Nanobody variants against a MORN repeat protein

The target was a MORN repeat variant from an unclassified Microbacterium, possibly one domain of the full protein.

Target sequence: MAEPTPHQELHKDGSVRARGQMLDDEMHGYWEWFRLDGSIMRSGSFDRGRQIGVWTTYDRSGAPHKETQFGQ

Starting nanobody, numbered sequentially along the chain: QVQLQESGGGLVQAGGSLRLSCATSTHTFSLYDMAWFRQAPGKEREFVAVLEIFTGTTDYANSVKNRFTISRDNAKNTVYLQMNSLKPEDTAVYYCAAIFPFSDNLRSQDDANWGQGTQVTVSS

Structure prediction before any mutation:
């Protein structure tokens, strides 16, 4: 069983598009998504590829816009 | 780098059907939303269909709803576009796209990884 490792996806311009951890080639733990201007767009957690907990989308000022609850 | 290989294009009579395929790696197939776009001569590339990896949700351009179906085969790491009731206006180069999940706008071309395209020609 592998340890979770950090992972980043980048926009074409090299800025961070998404960051979080991978476990066994699956998204795992807390993840954040970012717009081209660097503002946070979305966050939430995975349990080995499965969405869990509260998932949040953000407006361009960084304020929560919508929250969705998955399981507990 | 994401690698996408389209196939299944060709010449077909109006009213006919074609199935396009887009093969990719296990990694891309398990982590990316998969989409189809098309570009007719003299026009901008336009959205056709998307399949979201984590929700299983599909969406379609209005011009192809109820005629085209996007689907996946996990065993083959392949996404399909079944095109029925084809019209001459469906003539275009069709592109497979892989989009990292939860993108801001799945209908846009931003940050998509593209295949080389496959030609579909629908004769009247």
């Amino acid at each position: 069983m592998a340890e979770p490792t950090p992972h980043q996806e980048l926009h074409k311009d090299g800025s961070v598009r998404a960051r979080g951890q991978m476990l066994d080639d699956e998204m795992h733990g807390y993840w954040e998504w970012f717009r081209l201007d660097g503002s946070i767009m979305r966050s939430g957690s995975f349990d080995r590829g499965r969405q869990i907990g509260v998932w949040t989308t953000y407006d361009r000022s960084g304020a929560p816009h919508k929250e969705t609850q998955f399981g507990q | 780098q994401v690698q996408l290989q389209e196939s299944g294009g060709g010449l077909v009579q109006a009213g006919g059907s074609l199935r396009l395929s887009c093969a990719t790696s296990t990694h891309t197939f398990s982590l990316y939303d998969m989409a189809w776009f098309r570009q007719a001569p003299g026009k901008e590339r336009e959205f056709v269909a998307v399949l979201e990896i984590f929700t299983g949700t599909t969406d379609y351009a209005n011009s192809v709803k109820n005629r085209f179906t996007i689907s996946r085969d996990n065993a083959k790491n392949t996404v399909y576009l079944q095109m029925n009731s084809l019209k001459p206006e469906d003539t275009a180069v069709y592109y497979c796209a892989a989009i990292f999940p939860f993108s801001d706008n799945l209908r846009s071309q931003d940050d998509a990884n593209w295949g080389q395209g496959t030609q579909v020609t629908v004769s009247s």

All structures here were predicted, and every statement about binding was computed from them rather than measured.

1. The pair S30F and F102S was worth a look, because it was predicted to impair binding severely relative to the starting design, the initial reference. Binder S30, in CDR1, had made no consistent contact. Binder F102, in CDR3, had rested against target W33, R42, F46 and W55, and its backbone had hydrogen-bonded to R42. The variant could not be placed reliably on the target. Replacing a phenyl ring with a small polar group on this largely aromatic patch was a plausible cause, though the new bulk at position 30 could also have contributed. Neither change was kept.

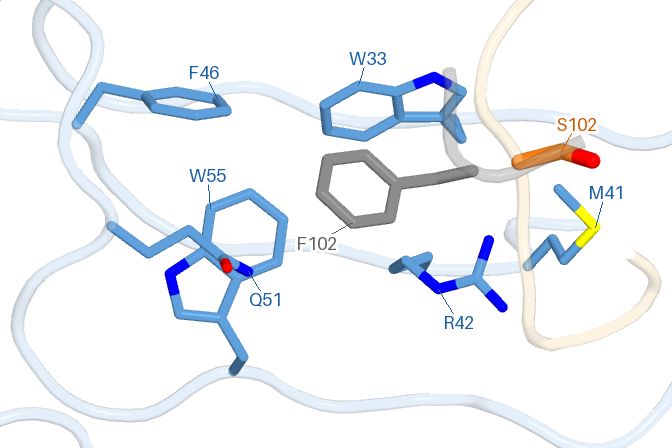
F102S laid onto the reference pose near target W33, R42, F46 and W55, with the old side chain in gray, the new one in orange and target residues in blue. Only one of the repeated predictions is pictured each time, with dashes for its possible hydrogen bonds; only those that persist from model to model count as bonds in the text.

2. Following I99L and D104G, both in CDR3, the modelled complex showed greatly impaired binding. Binder I99 had only grazed target R17, while binder D104 had lain against target M41. No dependable binding geometry emerged for the variant. Glycine removes the side chain and loosens the backbone, and leucine branches at a different carbon from isoleucine, so either might have disturbed the loop. The reference stayed as it was.

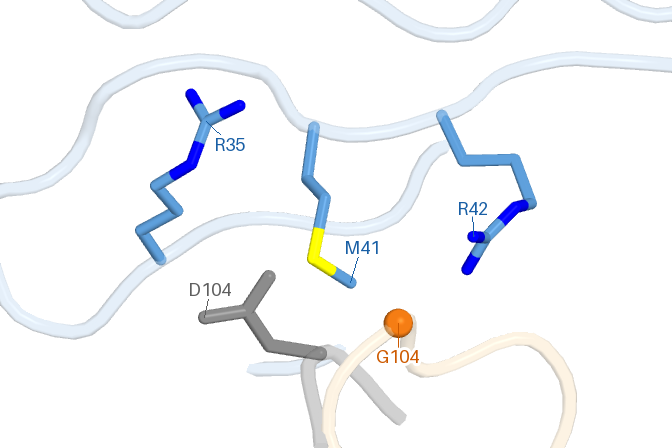
D104G superimposed on the reference pose, with target R35, M41 and R42.

3. The predicted affinity of the F102W variant, set against the reference, came out far behind. Tryptophan preserved aromatic character at the binder position facing target W33, R42, F46 and W55, yet the complex could no longer be modelled with confidence. Because this was a lone change, it suggested that aromaticity was insufficient and that the larger indole did not fit where the phenyl ring had. It was discarded.

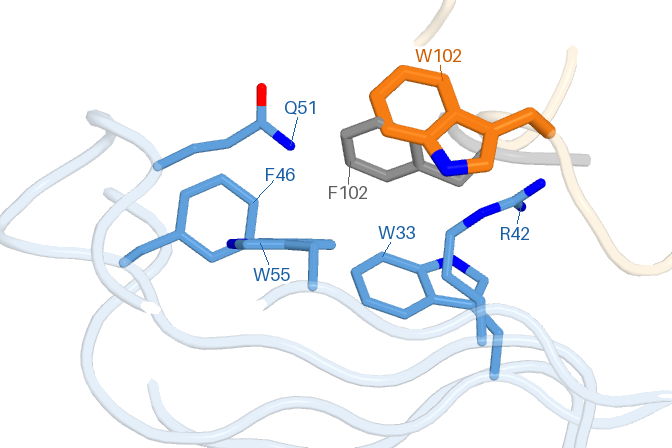
F102W overlaid on the reference pose, beside target W33, R42, F46 and W55.

4. Note on F102W with D104I: the pair sharply weakened predicted affinity for the target. The indole again replaced the binder's phenyl ring, and a branched hydrocarbon replaced the aspartate next to target M41. Isoleucine might seem a natural partner for methionine, but the variant found no convincing placement. F102W had done comparable damage alone, so the result showed only that D104I did not rescue it. Both were dropped.

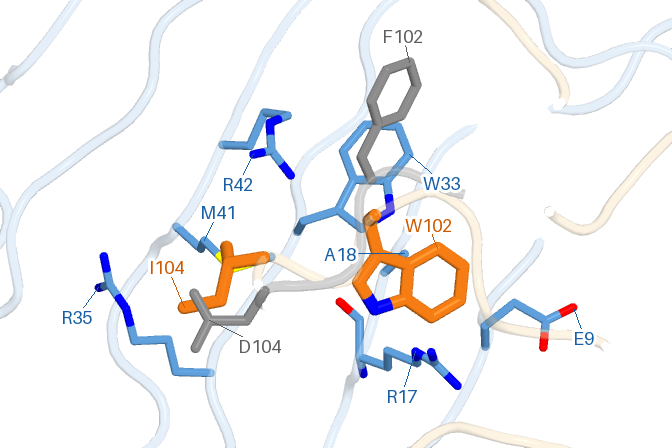
F102W and D104I set onto the reference pose, with target residues including W33, R35, M41 and R42.

5. Variant F102I was annotated as strongly affinity-lowering in the prediction. Isoleucine kept binder position 102 hydrophobic, but its position against the target was unresolved. A short, branched side chain cannot offer the flat face that phenylalanine had presented among target W33, F46 and W55, so the site appeared to select for shape as well as hydrophobicity. F102 was retained.

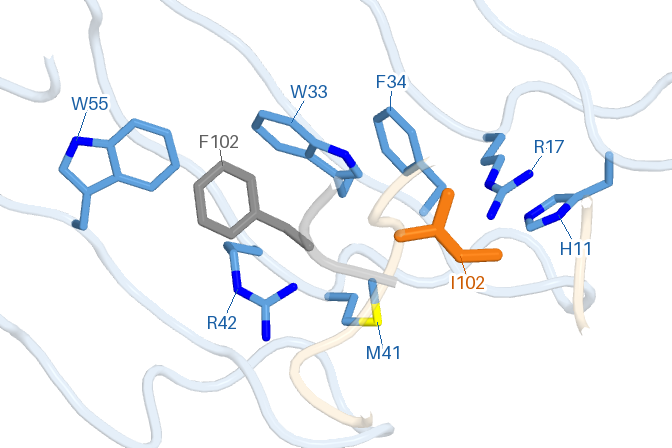
F102I placed on the reference pose, near target W33, M41, R42 and W55.

6. As a result of F102Y, predicted affinity decreased, though less steeply than with tryptophan or isoleucine. Tyrosine preserved the ring that had met target W33, R42, F46 and W55 and added only a hydroxyl, yet the binding geometry was again uncertain. The hydroxyl may have lacked room or a hydrogen-bond partner, while the familiar ring may have limited the damage. The reference was unchanged.

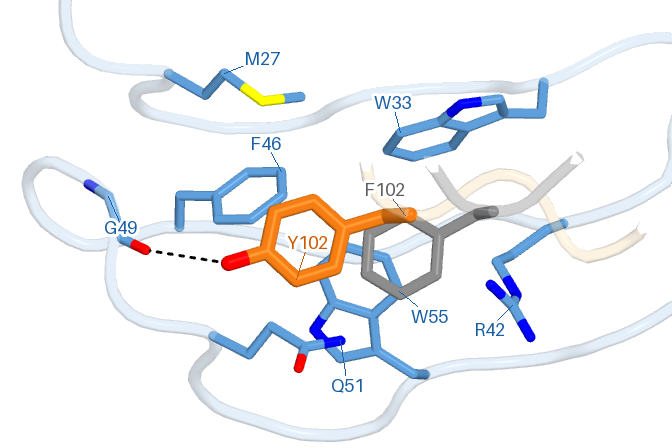
F102Y with surrounding target residues, including W33, R42, F46, Q51 and W55.

7. D111N was worth a look, because it was predicted to leave binding about where it was. Binder D111, in CDR3, had touched target H11 and R17, with hydrogen bonds to H11, to the K12 backbone and, through its own backbone, to R17. The neutral asparagine kept only the packing against R17. Elsewhere, binder F100 lost contact with target R17, and binder F102 lost its backbone bond to target R42. These losses cost little, which suggested that neither they nor the charge at position 111 were central. The change was not adopted.

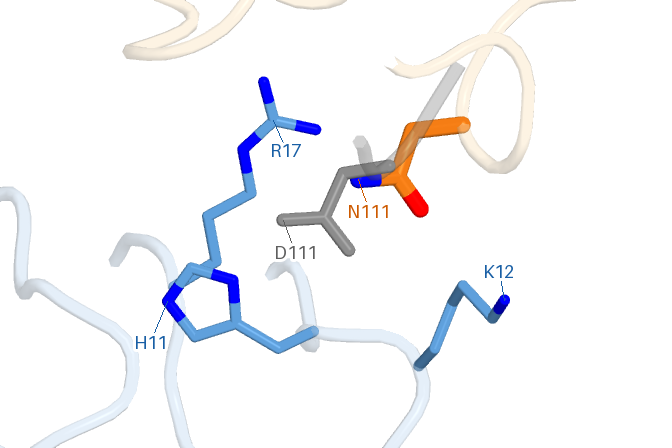
D111N beside target H11, K12 and R17.

8. Following L31K and D104E, the modelled complex showed improved binding. In CDR1, binder L31 had touched target M22 and M27, whereas lysine kept only M22. In CDR3, binder E104 maintained the contact with target M41, added one with target R35 and formed a salt bridge with target R60. Glutamate's extra methylene probably brought the carboxylate within reach of these loop arginines. That was an attractive explanation, but neither change was tested alone. The gain came despite the loss of hydrogen bonds from the binder F102 backbone to target R42 and from binder S103 to target R17. This variant became the reference.

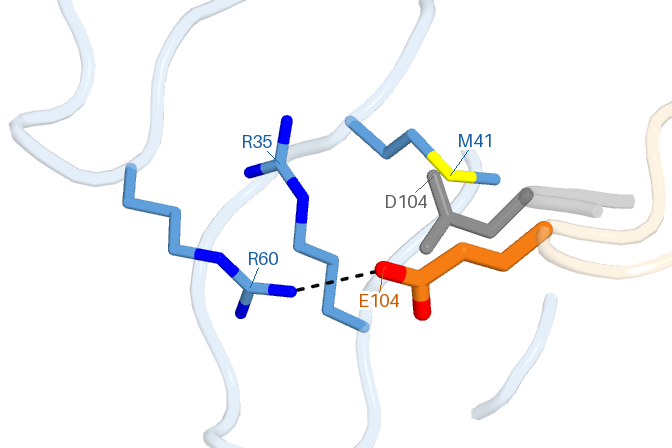
D104E with target R35, M41 and R60.

9. The predicted affinity of the D111Q variant, set against the new reference, came out roughly even. In that reference, binder D111 had lain against target R17 and formed a salt bridge with it. Glutamine kept the packing and replaced the salt bridge with hydrogen bonds to target H11 and R17. As with asparagine, a neutral amide seemed to serve about as well as a carboxylate here. D111 stayed.

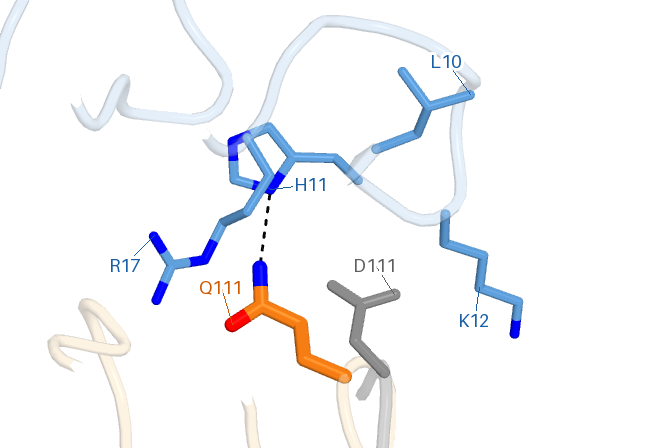
D111Q alongside target L10, H11, K12 and R17.

10. Note on I53S: it improved predicted affinity for the target. Neither isoleucine nor serine at this CDR2 position of the binder made a persistent target contact, so direct interactions did not explain the gain. The hydrogen bond from binder S103 to target R17 reappeared, which may have reflected a small adjustment of the loops. I53S joined L31K and D104E in the reference.

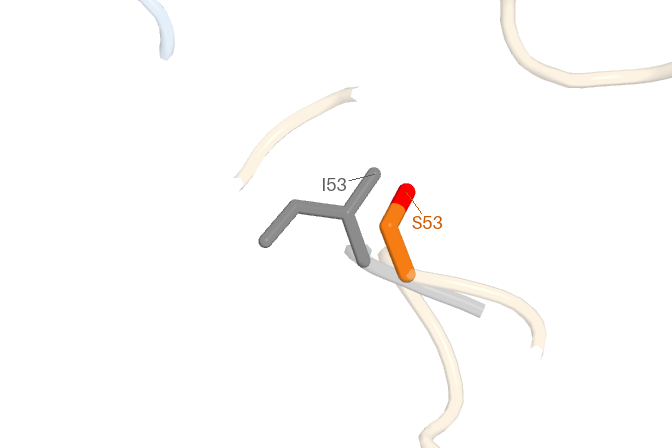
I53S, with no target residue close enough to be drawn.

11. Variant Y32F with F100R was annotated as affinity-lowering in the prediction. Binder Y32, in CDR1, had brushed target E9, and phenylalanine lost even that. Binder F100, in CDR3, had nestled against target E9, A18, M27, W31 and W33. Arginine gave up those contacts, kept a backbone bond to target R17 and gained a bond to the target L10 backbone, but it also lay against the like-charged R17.

Elsewhere, the binder P101 backbone switched its hydrogen bond from target W33 to R17, and binder D110 bonded to the target K12 backbone. Binder S103 and D111 lost their bonds to target R17 and H11, respectively. Lost nonpolar packing and charge repulsion probably outweighed the new bonds, although Y32F may have shared the blame. Neither change was kept.

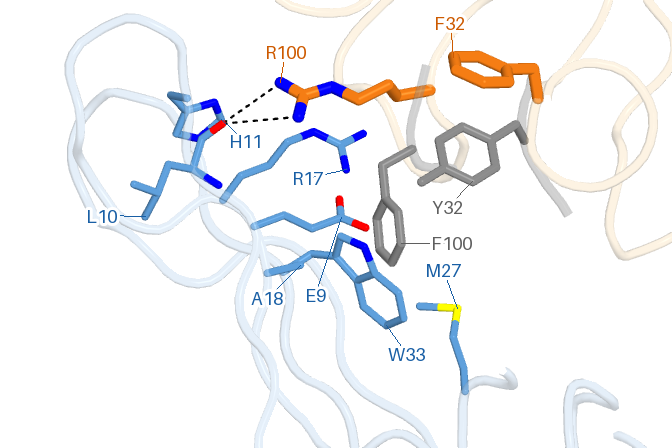
F100R and Y32F, with target residues including E9, L10, R17, M27 and W33.

12. As a result of P101V, predicted affinity increased. This CDR3 residue lay between binder F100 and F102, and its backbone hydrogen-bonded to target W33 both before and after the change. The differences appeared elsewhere: binder H27 met target E26, binder K31 formed a salt bridge with target D25, and binder D110 settled against target K12. Binder F54 lost contact with target M27, and binder D111 lost its bond to target H11. Removing proline's ring constraint may have let the nanobody seat itself a little differently. This variant became the reference.

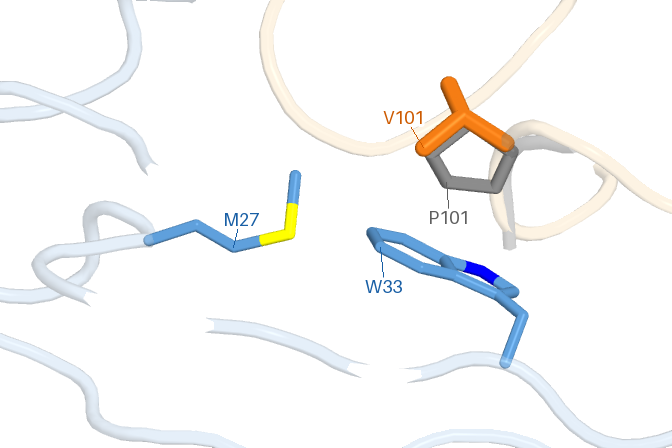
P101V next to target M27 and W33.

13. The pair F100Q and D110Q was worth a look, because it was predicted to impair binding heavily. Binder F100 had occupied the patch formed by target E9, A18, M27, W31 and W33, and binder D110, also in CDR3, had made a salt bridge with target K12. With both replaced by glutamine, no trustworthy complex emerged. The variant had given up an aromatic ring and a charge pair together, so their costs could not be separated. It was set aside.

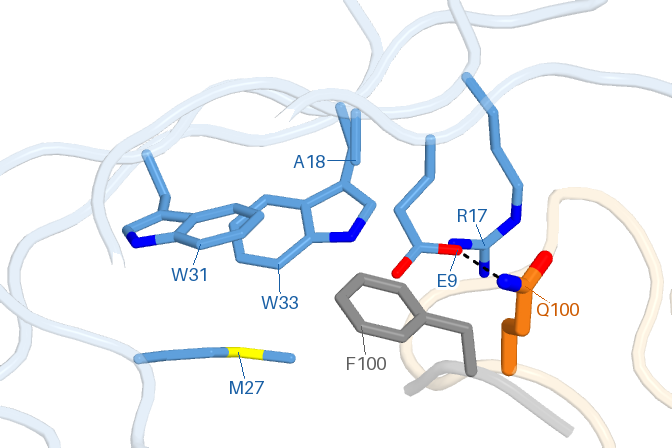
F100Q among target E9, R17, A18, M27, W31 and W33.

14. Following F100E and E104Y, the modelled complex showed far weaker binding. The first change put a carboxylate where the binder's ring had met mostly nonpolar target residues and the acidic E9. The second removed the carboxylate that had paired with target R60, at a position also touching target R35 and M41. The variant's placement was unreliable. Both changes seemed chemically ill suited, but neither was isolated, and the reference stood.

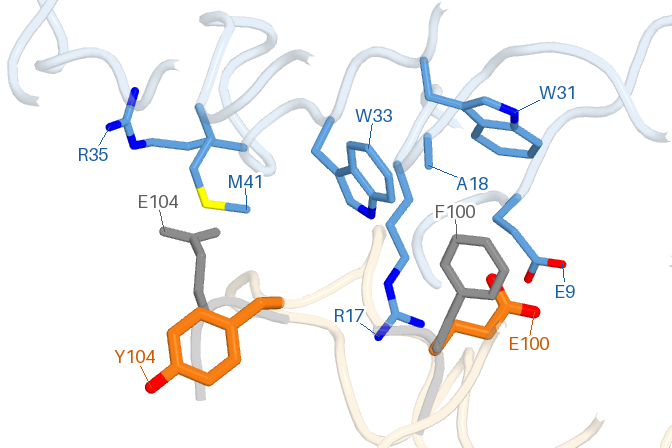
E104Y and F100E mapped onto the reference pose, with target residues including E9, W31, W33, R35 and M41.

15. The predicted affinity of the variant carrying Y32L and F102P came out well behind that of the reference, by a large margin. Binder Y32 had made only marginal contact with target E9, while binder F102 had sat against target W33, R42 and W55. The variant had no well-defined binding mode. Proline removed the aromatic face and restricted the backbone, making it the likelier cause given the earlier results at position 102, though Y32L was not tested alone. Both were rejected.

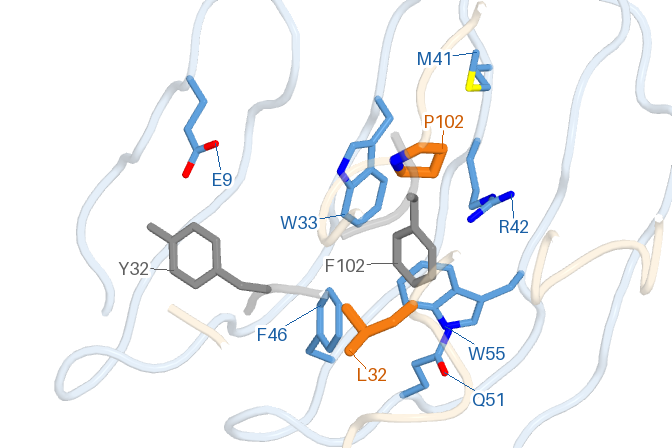
F102P and Y32L, with target residues including E9, W33, R42 and W55.

16. Note on F102W, this time made in the current reference: it again greatly weakened predicted affinity. The binder's phenyl contacts with target W33, R42 and W55 gave way to a complex that could not be positioned with any assurance. The changes accumulated elsewhere had apparently not made the indole easier to accommodate. F102 was kept.

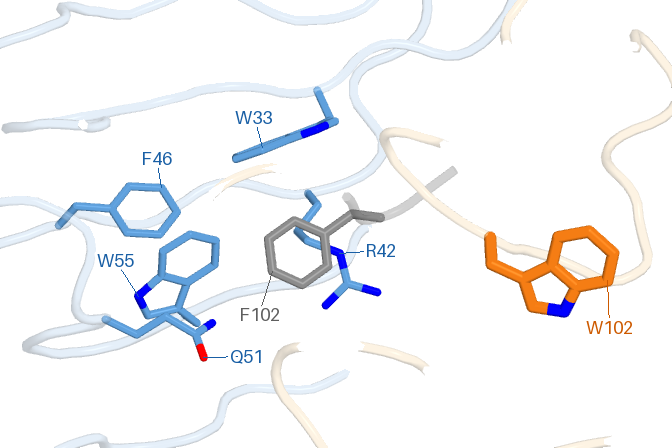
F102W superimposed on the reference pose, near target W33, R42, F46 and W55.

The best design overall was variant 12, carrying L31K, I53S, P101V and D104E. It was predicted to bind far better than the starting nanobody, although confidence in its modelled interface was only moderate.

Final sequence: QVQLQESGGGLVQAGGSLRLSCATSTHTFSKYDMAWFRQAPGKEREFVAVLESFTGTTDYANSVKNRFTISRDNAKNTVYLQMNSLKPEDTAVYYCAAIFVFSENLRSQDDANWGQGTQVTVSS

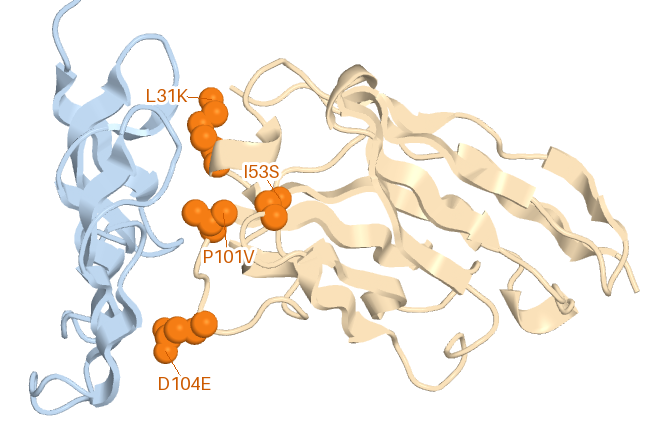
The whole final complex, with the target in pale blue, the binder in pale orange and the side chains that differ from the start as orange spheres.

The predictions favored a CDR3 that laid two phenylalanines on the target's strands. Binder F102, against target W33, R42 and W55, was the clearest requirement, since larger, aliphatic and hydroxyl-bearing replacements each did worse on their own. Binder F100, against target E9, A18, M27, W31 and W33, also appeared to need its nonpolar ring, though its replacements were only tested in pairs. Between them, valine was preferred to proline, with the backbone bond to target W33 preserved.

Around this core, the favored design matched charges on the target's loops: binder E104 with target R60, binder K31 with target D25 and binder D110 with target K12. Their individual contributions were not established. Binder H27 and F54 added packing against target D25 and E26 and against target F46 and Q51, respectively, and binder S103 hydrogen-bonded to target R17. Binder position 111 tolerated an acid or an amide, and serine was preferred to isoleucine at position 53 without any steady contact. The predictions argued against replacing F102, and more tentatively against polar or charged side chains at position 100 and against giving up the acid at position 104.